# Designing a minibinder against human C11orf68

The target is human UPF0696 protein C11orf68.

Target sequence: EDGFTAEHLAAEAMAADMDPWLVFDARTTPATELDAWLAKYPPSQVTRYGDPGSPNSEPVGWIAVYGQGYSPNSGDVQGLQAAWEALQTSGRPITPGTLRQLAITHHVLSGKWLMHLAPGFKLDHAWAGIARAVVEGQLQVAKVSPRAKEGGRQVICVYTDDFTDRLGVLEADSAIRAAGIKCLLTYKPDVYTYLGIYRANRWHLCPTLYESRFQLGGSARGSRVLDRANNVELT

Starting binder: SPEEIREEIEELLEKAEELLEEAEKLFKEGVDPRKAKELLMEVFKLLWEAIRLAEKLGNRELLERAYELIRRAWELLLKLRELLK

Backbone model:
Amino acid sequence: EDGFTAEHLAAEAMAADMDPWLVFDARTTPATELDAWLAKYPPSQVTRYGDPGSPNSEPVGWIAVYGQGYSPNSGDVQGLQAAWEALQTSGRPITPGTLRQLAITHHVLSGKWLMHLAPGFKLDHAWAGIARAVVEGQLQVAKVSPRAKEGGRQVICVYTDDFTDRLGVLEADSAIRAAGIKCLLTYKPDVYTYLGIYRANRWHLCPTLYESRFQLGGSARGSRVLDRANNVELT
Amino acid sequence: SPEEIREEIEELLEKAEELLEEAEKLFKEGVDPRKAKELLMEVFKLLWEAIRLAEKLGNRELLERAYELIRRAWELLLKLRELLK
Repeated sequence: EDGFTAEHLAAEAMAADMDPWLVFDARTTPATELDAWLAKYPPSQVTRYGDPGSPNSEPVGWIAVYGQGYSPNSGDVQGLQAAWEALQTSGRPITPGTLRQLAITHHVLSGKWLMHLAPGFKLDHAWAGIARAVVEGQLQVAKVSPRAKEGGRQVICVYTDDFTDRLGVLEADSAIRAAGIKCLLTYKPDVYTYLGIYRANRWHLCPTLYESRFQLGGSARGSRVLDRANNVELT
Repeated sequence: SPEEIREEIEELLEKAEELLEEAEKLFKEGVDPRKAKELLMEVFKLLWEAIRLAEKLGNRELLERAYELIRRAWELLLKLRELLK
């Protein structure tokens, strides 16, 4: 880590949510316009704060593609937070099962596959493949961080609508691999994000639910997926 | 020295709380929510430096103070996200 904690990175990611987004919305934009949009806004060249010579003159928090079936539903985030605060003062154990139940009760079920790539051709190529998969309907929604001034890795987030639906999460992994993605993927439910629970947390919770590794030359699905909570291979 | 580190942590926490109270006031009044966001980002910067130092010192009381301020700051950040989104 470059002197940053998981909390710092989480707060900066949440702050980015509040800046303008560059969005290709398949619900309102013809698919034939996607390639021109990708060429105009490659994530390795779109800058977080609108640097000279970049395609954007204004700050950009995220670059996103919404699929035809995208229907935003955050669930009861306010109720989730109230219950979380009550749980913390209750003396009851805080476990992964506790977080799962809070998410179910409050309908905060979304989650995302994450991949981290350095700026450049590999990142832009990976993003283009993901964006096409979203517009073609194999995935529902994805976003990628813009380039930071200091450089460093950027993140692509590929969302699923229900982290408790293991089949749906595995189908998204397969769609990502079909788009040619070979890097490590990690899956994080949004409940951890909304509650501010990251890698270094005082409850020793692991926000990464699944880990996917590309598998050469053998697997029909193209990856090995590990359930991190139970240390069990799913594929 | 350990005492000098403890004093630095307390200064960081006091400043973070001041900025947090200012951000909470701006949010409550509905005045300049982008400024409130900017103040919150400084609050987080101060708080995780305080946490880093408090962990190094092993001071549980100062860690608990920092985590409570983190909780308040995070709550306000989510409220701002819903407002500015």

All structures and binding outcomes here are computed predictions, not measurements.

## Helix 2 and the target's N-terminus

What happens when two binder residues with no stable target contact change, E to R at position 38 and I to L at position 51? The variant scores level with the starting design, which remains the template, the best design so far. Neither new side chain on helix 2 engages the target.

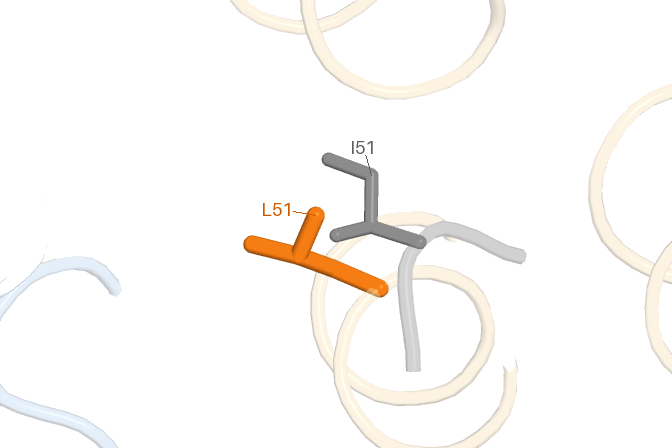
I to L at position 51, with the old side chain gray and the new one orange; target residues, blue in close-ups, are too distant to appear here. Each close-up shows one of several predicted models, with close polar atoms joined by dashes; only those that persist from model to model count as bonds in the text.

Does I to M at position 51, the same unengaged site, make a difference alone? Predicted binding is essentially unchanged. The methionine reaches target F4, but that contact appears to add little.

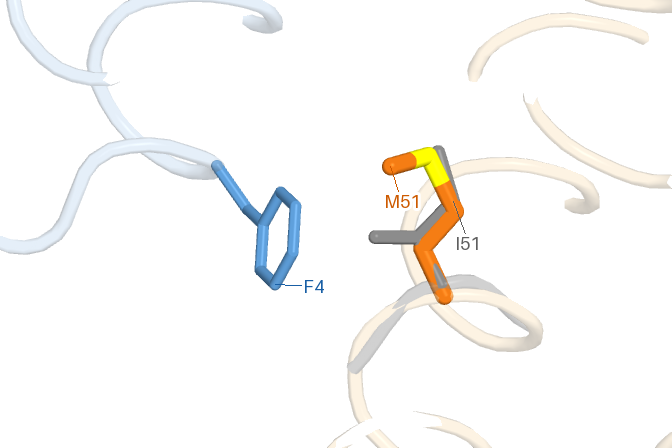
I to M at position 51, beside target F4.

## Charges near target E85 and packing along both helices

What about I to L at position 51 with E to R at position 75, where a helix 3 glutamate sits near target E85? The pair is predicted to improve binding and becomes the template. Binder L51 only grazes target T5, while R75 forms a salt bridge with target E85, which binder R71 gives up. Since the leucine made no evident difference earlier, replacing repulsion with attraction is the likelier cause.

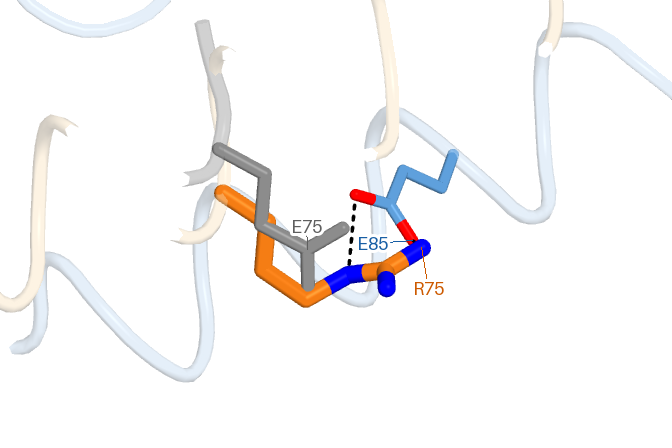
E to R at position 75, beside target E85.

Binder W48 lies against target G3, F4 and T5. What follows from W to M at position 48, together with R to E at the salt-bridging position 75? Expected affinity hardly moves, and the template stays. The methionine contacts target F4, E7 and H8. Like charges meet again at target E85, but binder R71 recovers its bridge there and helix 2 gains contacts, which may compensate.

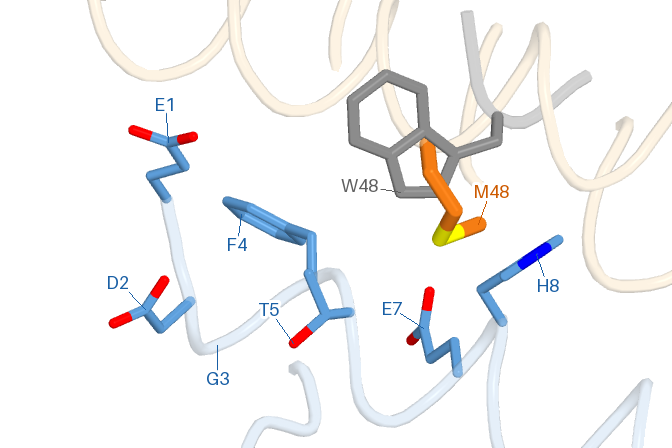
W to M at position 48, with target E1 through T5, E7 and H8.

Binder K37 touches target A15 and M18 and pairs with D19, while binder E82 has no lasting partner. How do K to R at position 37, R to M at the bridging position 75 and E to M at position 82 fare? They score about even with the template and are dropped. R37 repeats the lysine's contacts, M75 meets target Q81 and L195, and M82 meets target V77 and Q78. Binder R71 again takes over the bridge, perhaps making R75 dispensable.

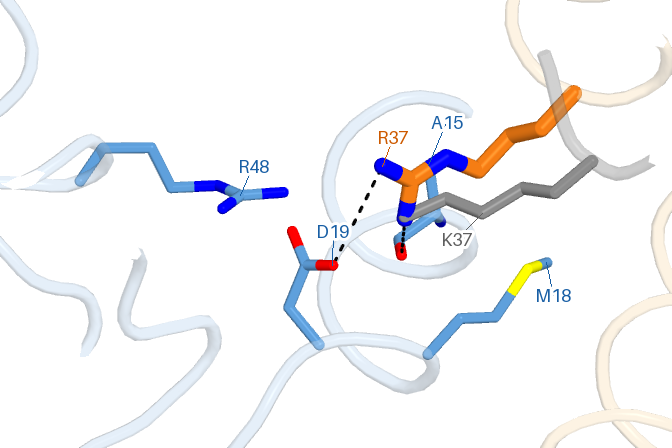
K to R at position 37, with target A15, M18, D19 and R48.

What if R to E at position 75, removing the arginine paired with target E85, accompanies E to R at the unpartnered position 82? This variant underperforms in silico. R82 rests on target Q78 and hydrogen-bonds to Q81, but E75 holds no contact. Leaving target E85 without a salt bridge may contribute.

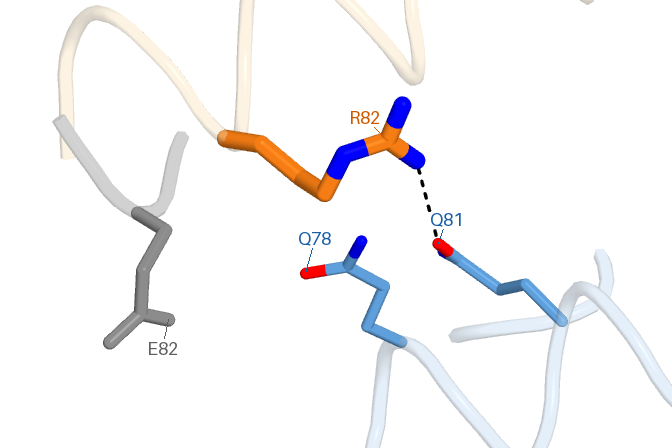
E to R at position 82, with target Q78 and Q81.

And if that same R to E at position 75 comes with F to M at position 44, which covers target A11? The combination is expected to reduce affinity. M44 still touches A11, and binder R71 regains its bridge. Either the missing aromatic ring or the renewed repulsion at target E85 could be responsible.

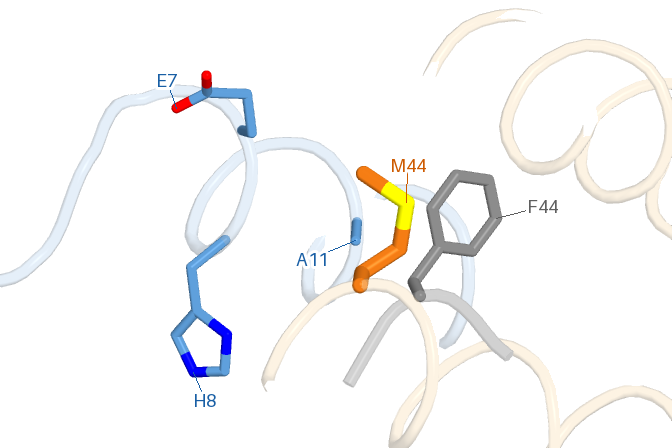
F to M at position 44, with target E7, H8 and A11.

## Around target M18 and the 200–203 loop

Binder K37 pairs with target D19, Y67 leans on target R202, R75 bridges to target E85, and L80 brushes target M18. What comes of K to R at position 37, Y to W at position 67, R to Q at position 75 and L to M at position 80? Together they score slightly above the template and replace it. R37 keeps its salt bridge, W67 meets target A200, and M80 settles against target M18. Q75 hydrogen-bonds to target E85 and, through backbone, to Q81. No single mutation can claim the small gain.

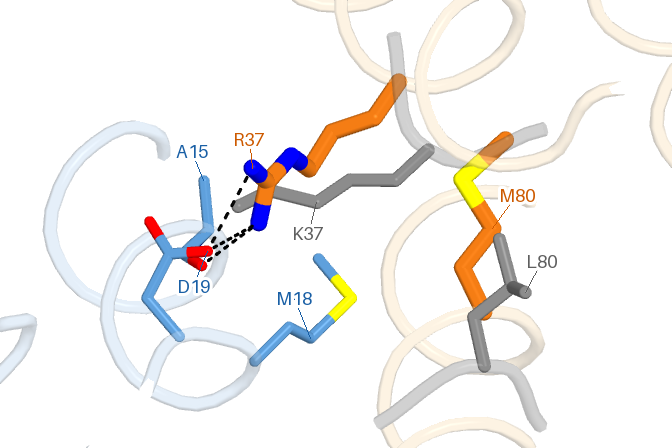
K to R at position 37 and L to M at position 80, with target A15, M18 and D19.

How does P to Y at position 33, a site without steady contact, combine with M to L at position 80, which rests on target M18? The result outperforms the template in silico and is carried forward. L80 still contacts M18, now joined by binder L77, while Y33 stays off the target. The contacts offer little explanation, though replacing proline might alter the backbone near the start of helix 2.

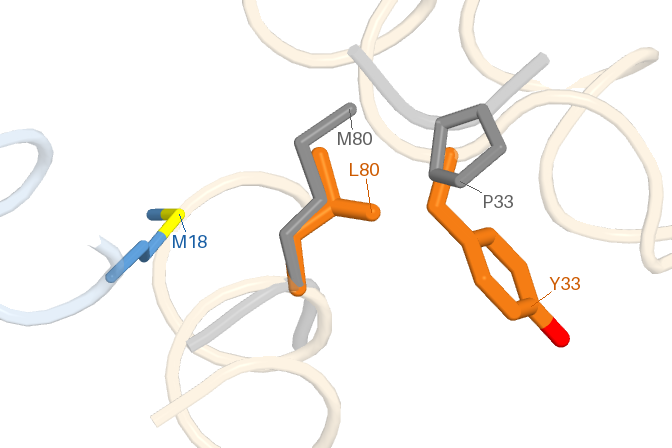
M to L at position 80 and P to Y at position 33, with target M18.

Binder Q75 lies against target E85 and has a backbone hydrogen bond with target Q81. What does Q to M at position 75 do alone? It leaves predicted affinity about where it was, so glutamine stays. Methionine preserves the backbone bond and touches target Q81, W84 and E85, suggesting that a polar side chain is optional here.

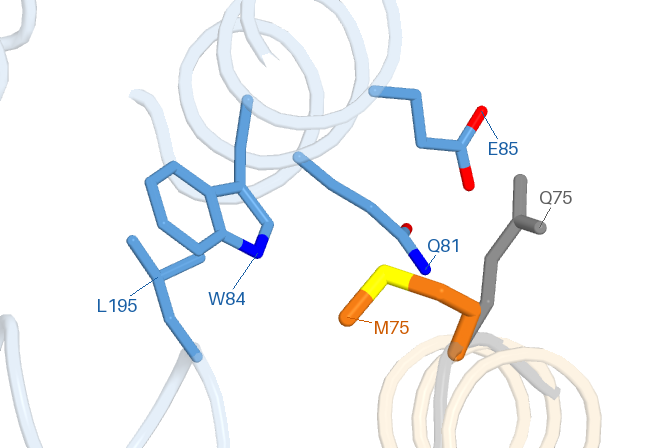
Q to M at position 75, with target Q81, W84, E85 and L195.

## The edges of the interface

What is the effect of Y to P at the non-contacting position 33 with L to F at position 51, whose leucine now touches target F4? This trial scores far below the template. Neither new residue holds a target contact, and binder W48 also loses F4. The bulkier ring may fit poorly, but the proline could equally be to blame.

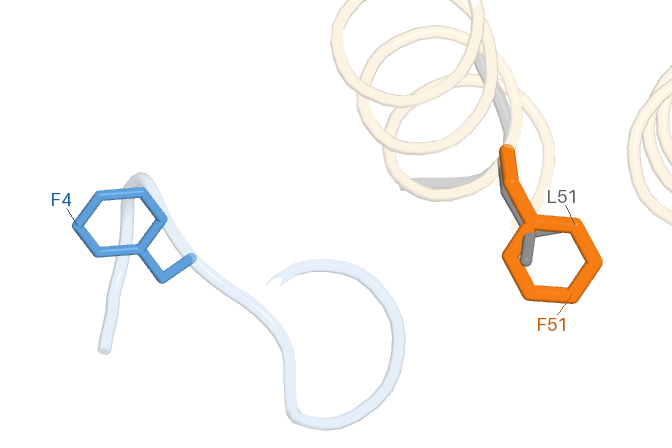
L to F at position 51, beside target F4.

The binder's last residue, K85, skims target D17, M18 and S74. What if Y to P at position 33 comes with K to W at position 85 instead? The pair is predicted to impair binding severely. The tryptophan only grazes target D17 and W21, and binder E64 loses a salt bridge with target R202. Both large losses share P33, which casts suspicion on it without isolating it.

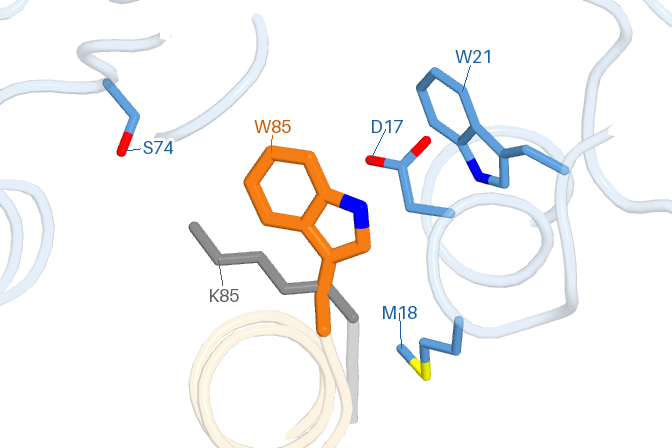
K to W at position 85, with target D17, M18, W21 and S74.

Does E to D at position 55, shortening a side chain that rests on target F4, matter? In silico it performs much like the template, which is retained. The aspartate no longer reaches F4, so this contact seems expendable.

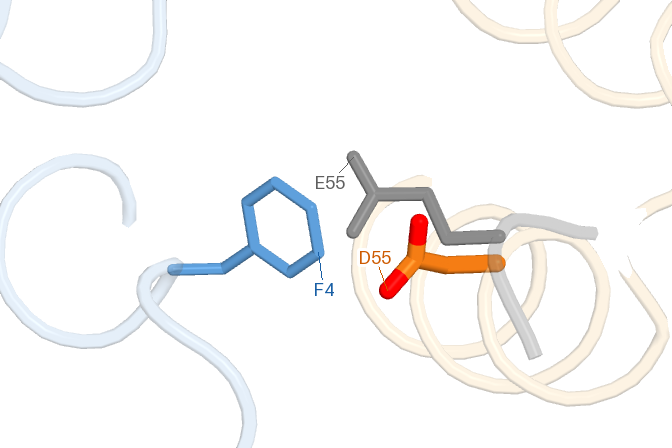
E to D at position 55, beside target F4.

## Helix 3 against target Q81, W84 and Y194

Binder R71 pairs with target E85 and touches Q88, while binder L78 sits among target M14, V77, Q81 and Y194. What do R to Q at position 71 and L to V at position 78 bring? They are expected to enhance affinity, and both enter the template. Q71 hydrogen-bonds to target W84 and the L195 backbone and lies against W203. V78 keeps only target Q81 and Y194, while binder W74 and R81 gain hydrogen bonds to the target's T193 backbone and Y194, respectively. The smaller side chains may together let helix 3 seat better.

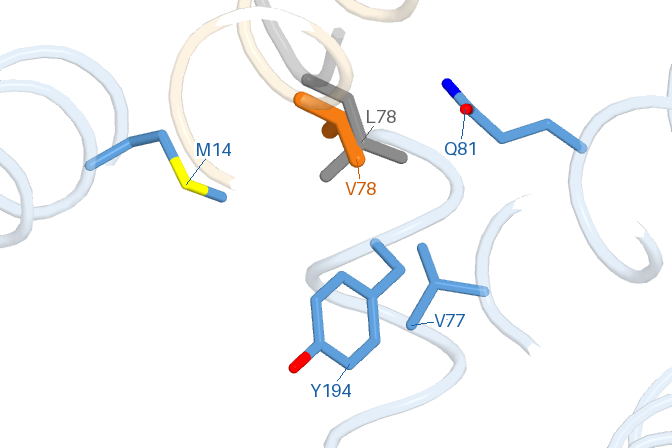
L to V at position 78, with target M14, V77, Q81 and Y194.

With Q71 in place, how do Y to P at the non-contacting position 33 and V to L at position 78, beside target Q81 and Y194, compare? The variant scores below the template. Leucine regains target M14 and V77, yet binder Q71 loses both hydrogen bonds. Extra bulk may disturb those bonds, although the proline clouds the comparison.

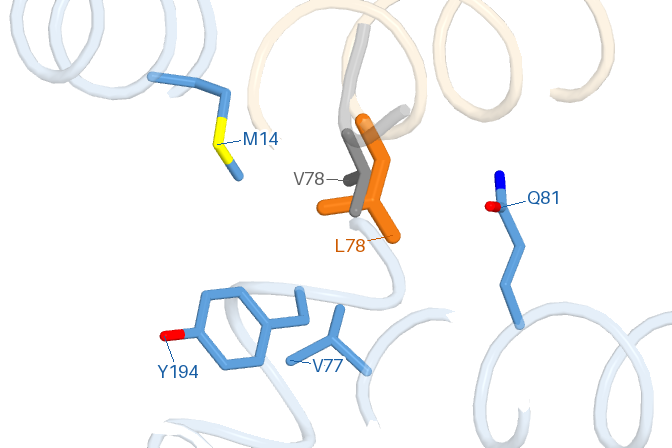
V to L at position 78, among target M14, V77, Q81 and Y194.

What if Y33 stays, and the mutations are Q to R at the hydrogen-bonding position 71, V to L at position 78 and K to R at position 79, both next to target Q81? This set is predicted to impair binding. R71 trades the glutamine's bonds for the bridge to target E85, L78 recovers its wider contacts, and R79 scarcely reaches target Q81. The result supports the value of Q71 and V78 as a pair.

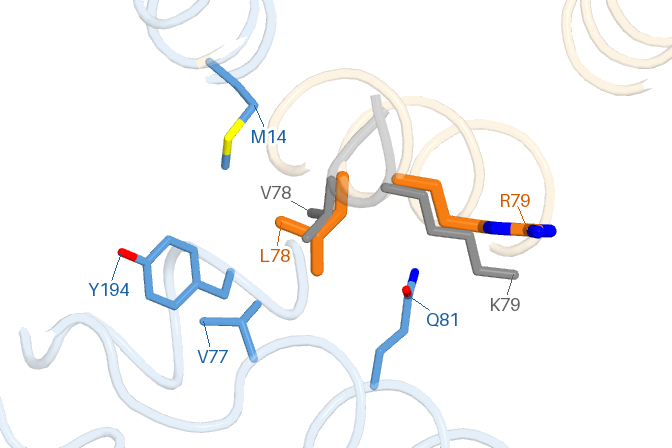
V to L at position 78 and K to R at position 79, with target M14, V77, Q81 and Y194.

Where does V to M at position 78, against target Q81 and Y194, lead when joined by Y to P at the unengaged position 33 and Q to R at position 71, the partner of target W84? The design slightly underperforms in silico. M78 adds target M14, and R71 returns to target E85. The mild loss shows that P33 does not always bring a large penalty, for reasons the contacts leave unclear.

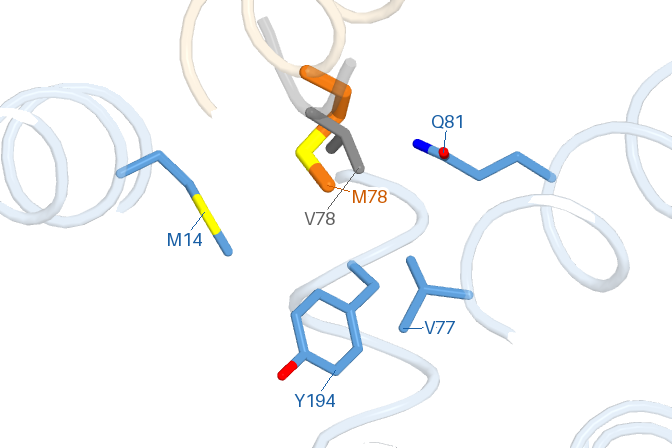
V to M at position 78, with target M14, V77, Q81 and Y194.

Binder E64 just brushes target R202, and K79 lies on target Q81. What results from E to D at position 64 with K to R at position 79? Predicted binding holds steady, and the template is kept. D64 forms a salt bridge with R202 while R79 loosens its contact with Q81, so the effects may be small or may cancel.

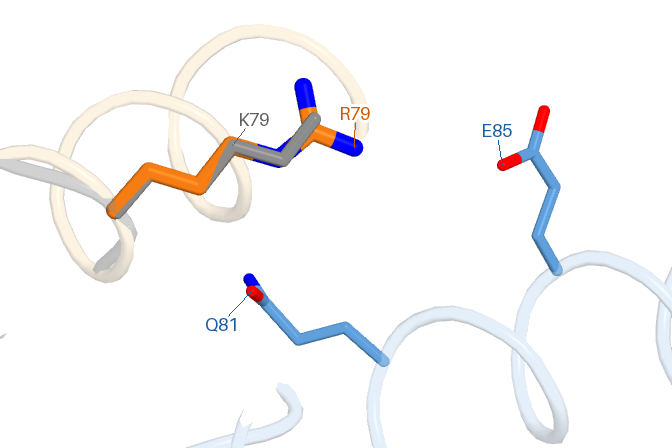
K to R at position 79, with target Q81 and E85.

## The whole interface

The best design is the template that introduces Q71 and V78, and it scores far above the start. It also carries Y33, R37, L51, W67 and Q75.

Final binder: SPEEIREEIEELLEKAEELLEEAEKLFKEGVDYRKARELLMEVFKLLWEALRLAEKLGNRELLERAWELIQRAWQLLVKLRELLK

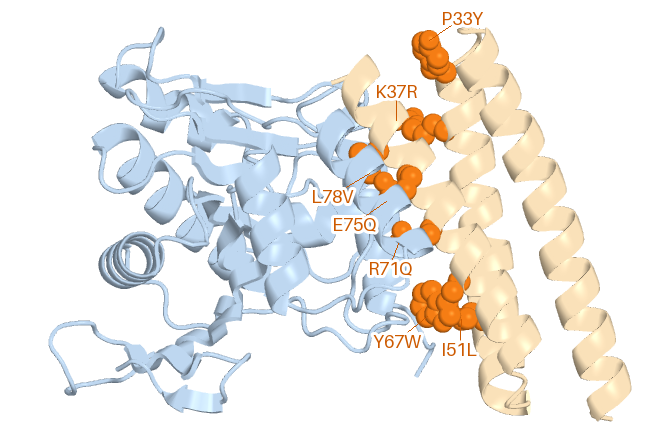
The final complex, with the target pale blue, the binder pale orange and side chains that differ from the start as orange spheres.

The predictions favor a hydrophobic face, built from binder M41, F44, W74, L77 and L84, over the target helix bearing A11, M14, A15 and M18. Positive side chains flank it, with binder R34 and R37 pairing with target D19, and binder R81 with target D17. Most of these positions are never varied, so their importance is inferred from contacts. Binder W48 and L51 cover target F4, and W67 meets the target's loop at A200 to R202.

On helix 3, the predictions favor a hydrogen-bonding glutamine at position 71 together with a compact valine at 78. Position 75 accepts arginine, glutamine or methionine, whereas glutamate, close to target E85, is best avoided. Tyrosine appears preferable to proline at 33, despite making no steady contact. Methionine at 44, arginine at 82 and large aromatics at 51 or 85 occur only in variants with weaker predicted binding, though always beside another suspect mutation. Added contacts at the edges do not reliably improve predicted affinity.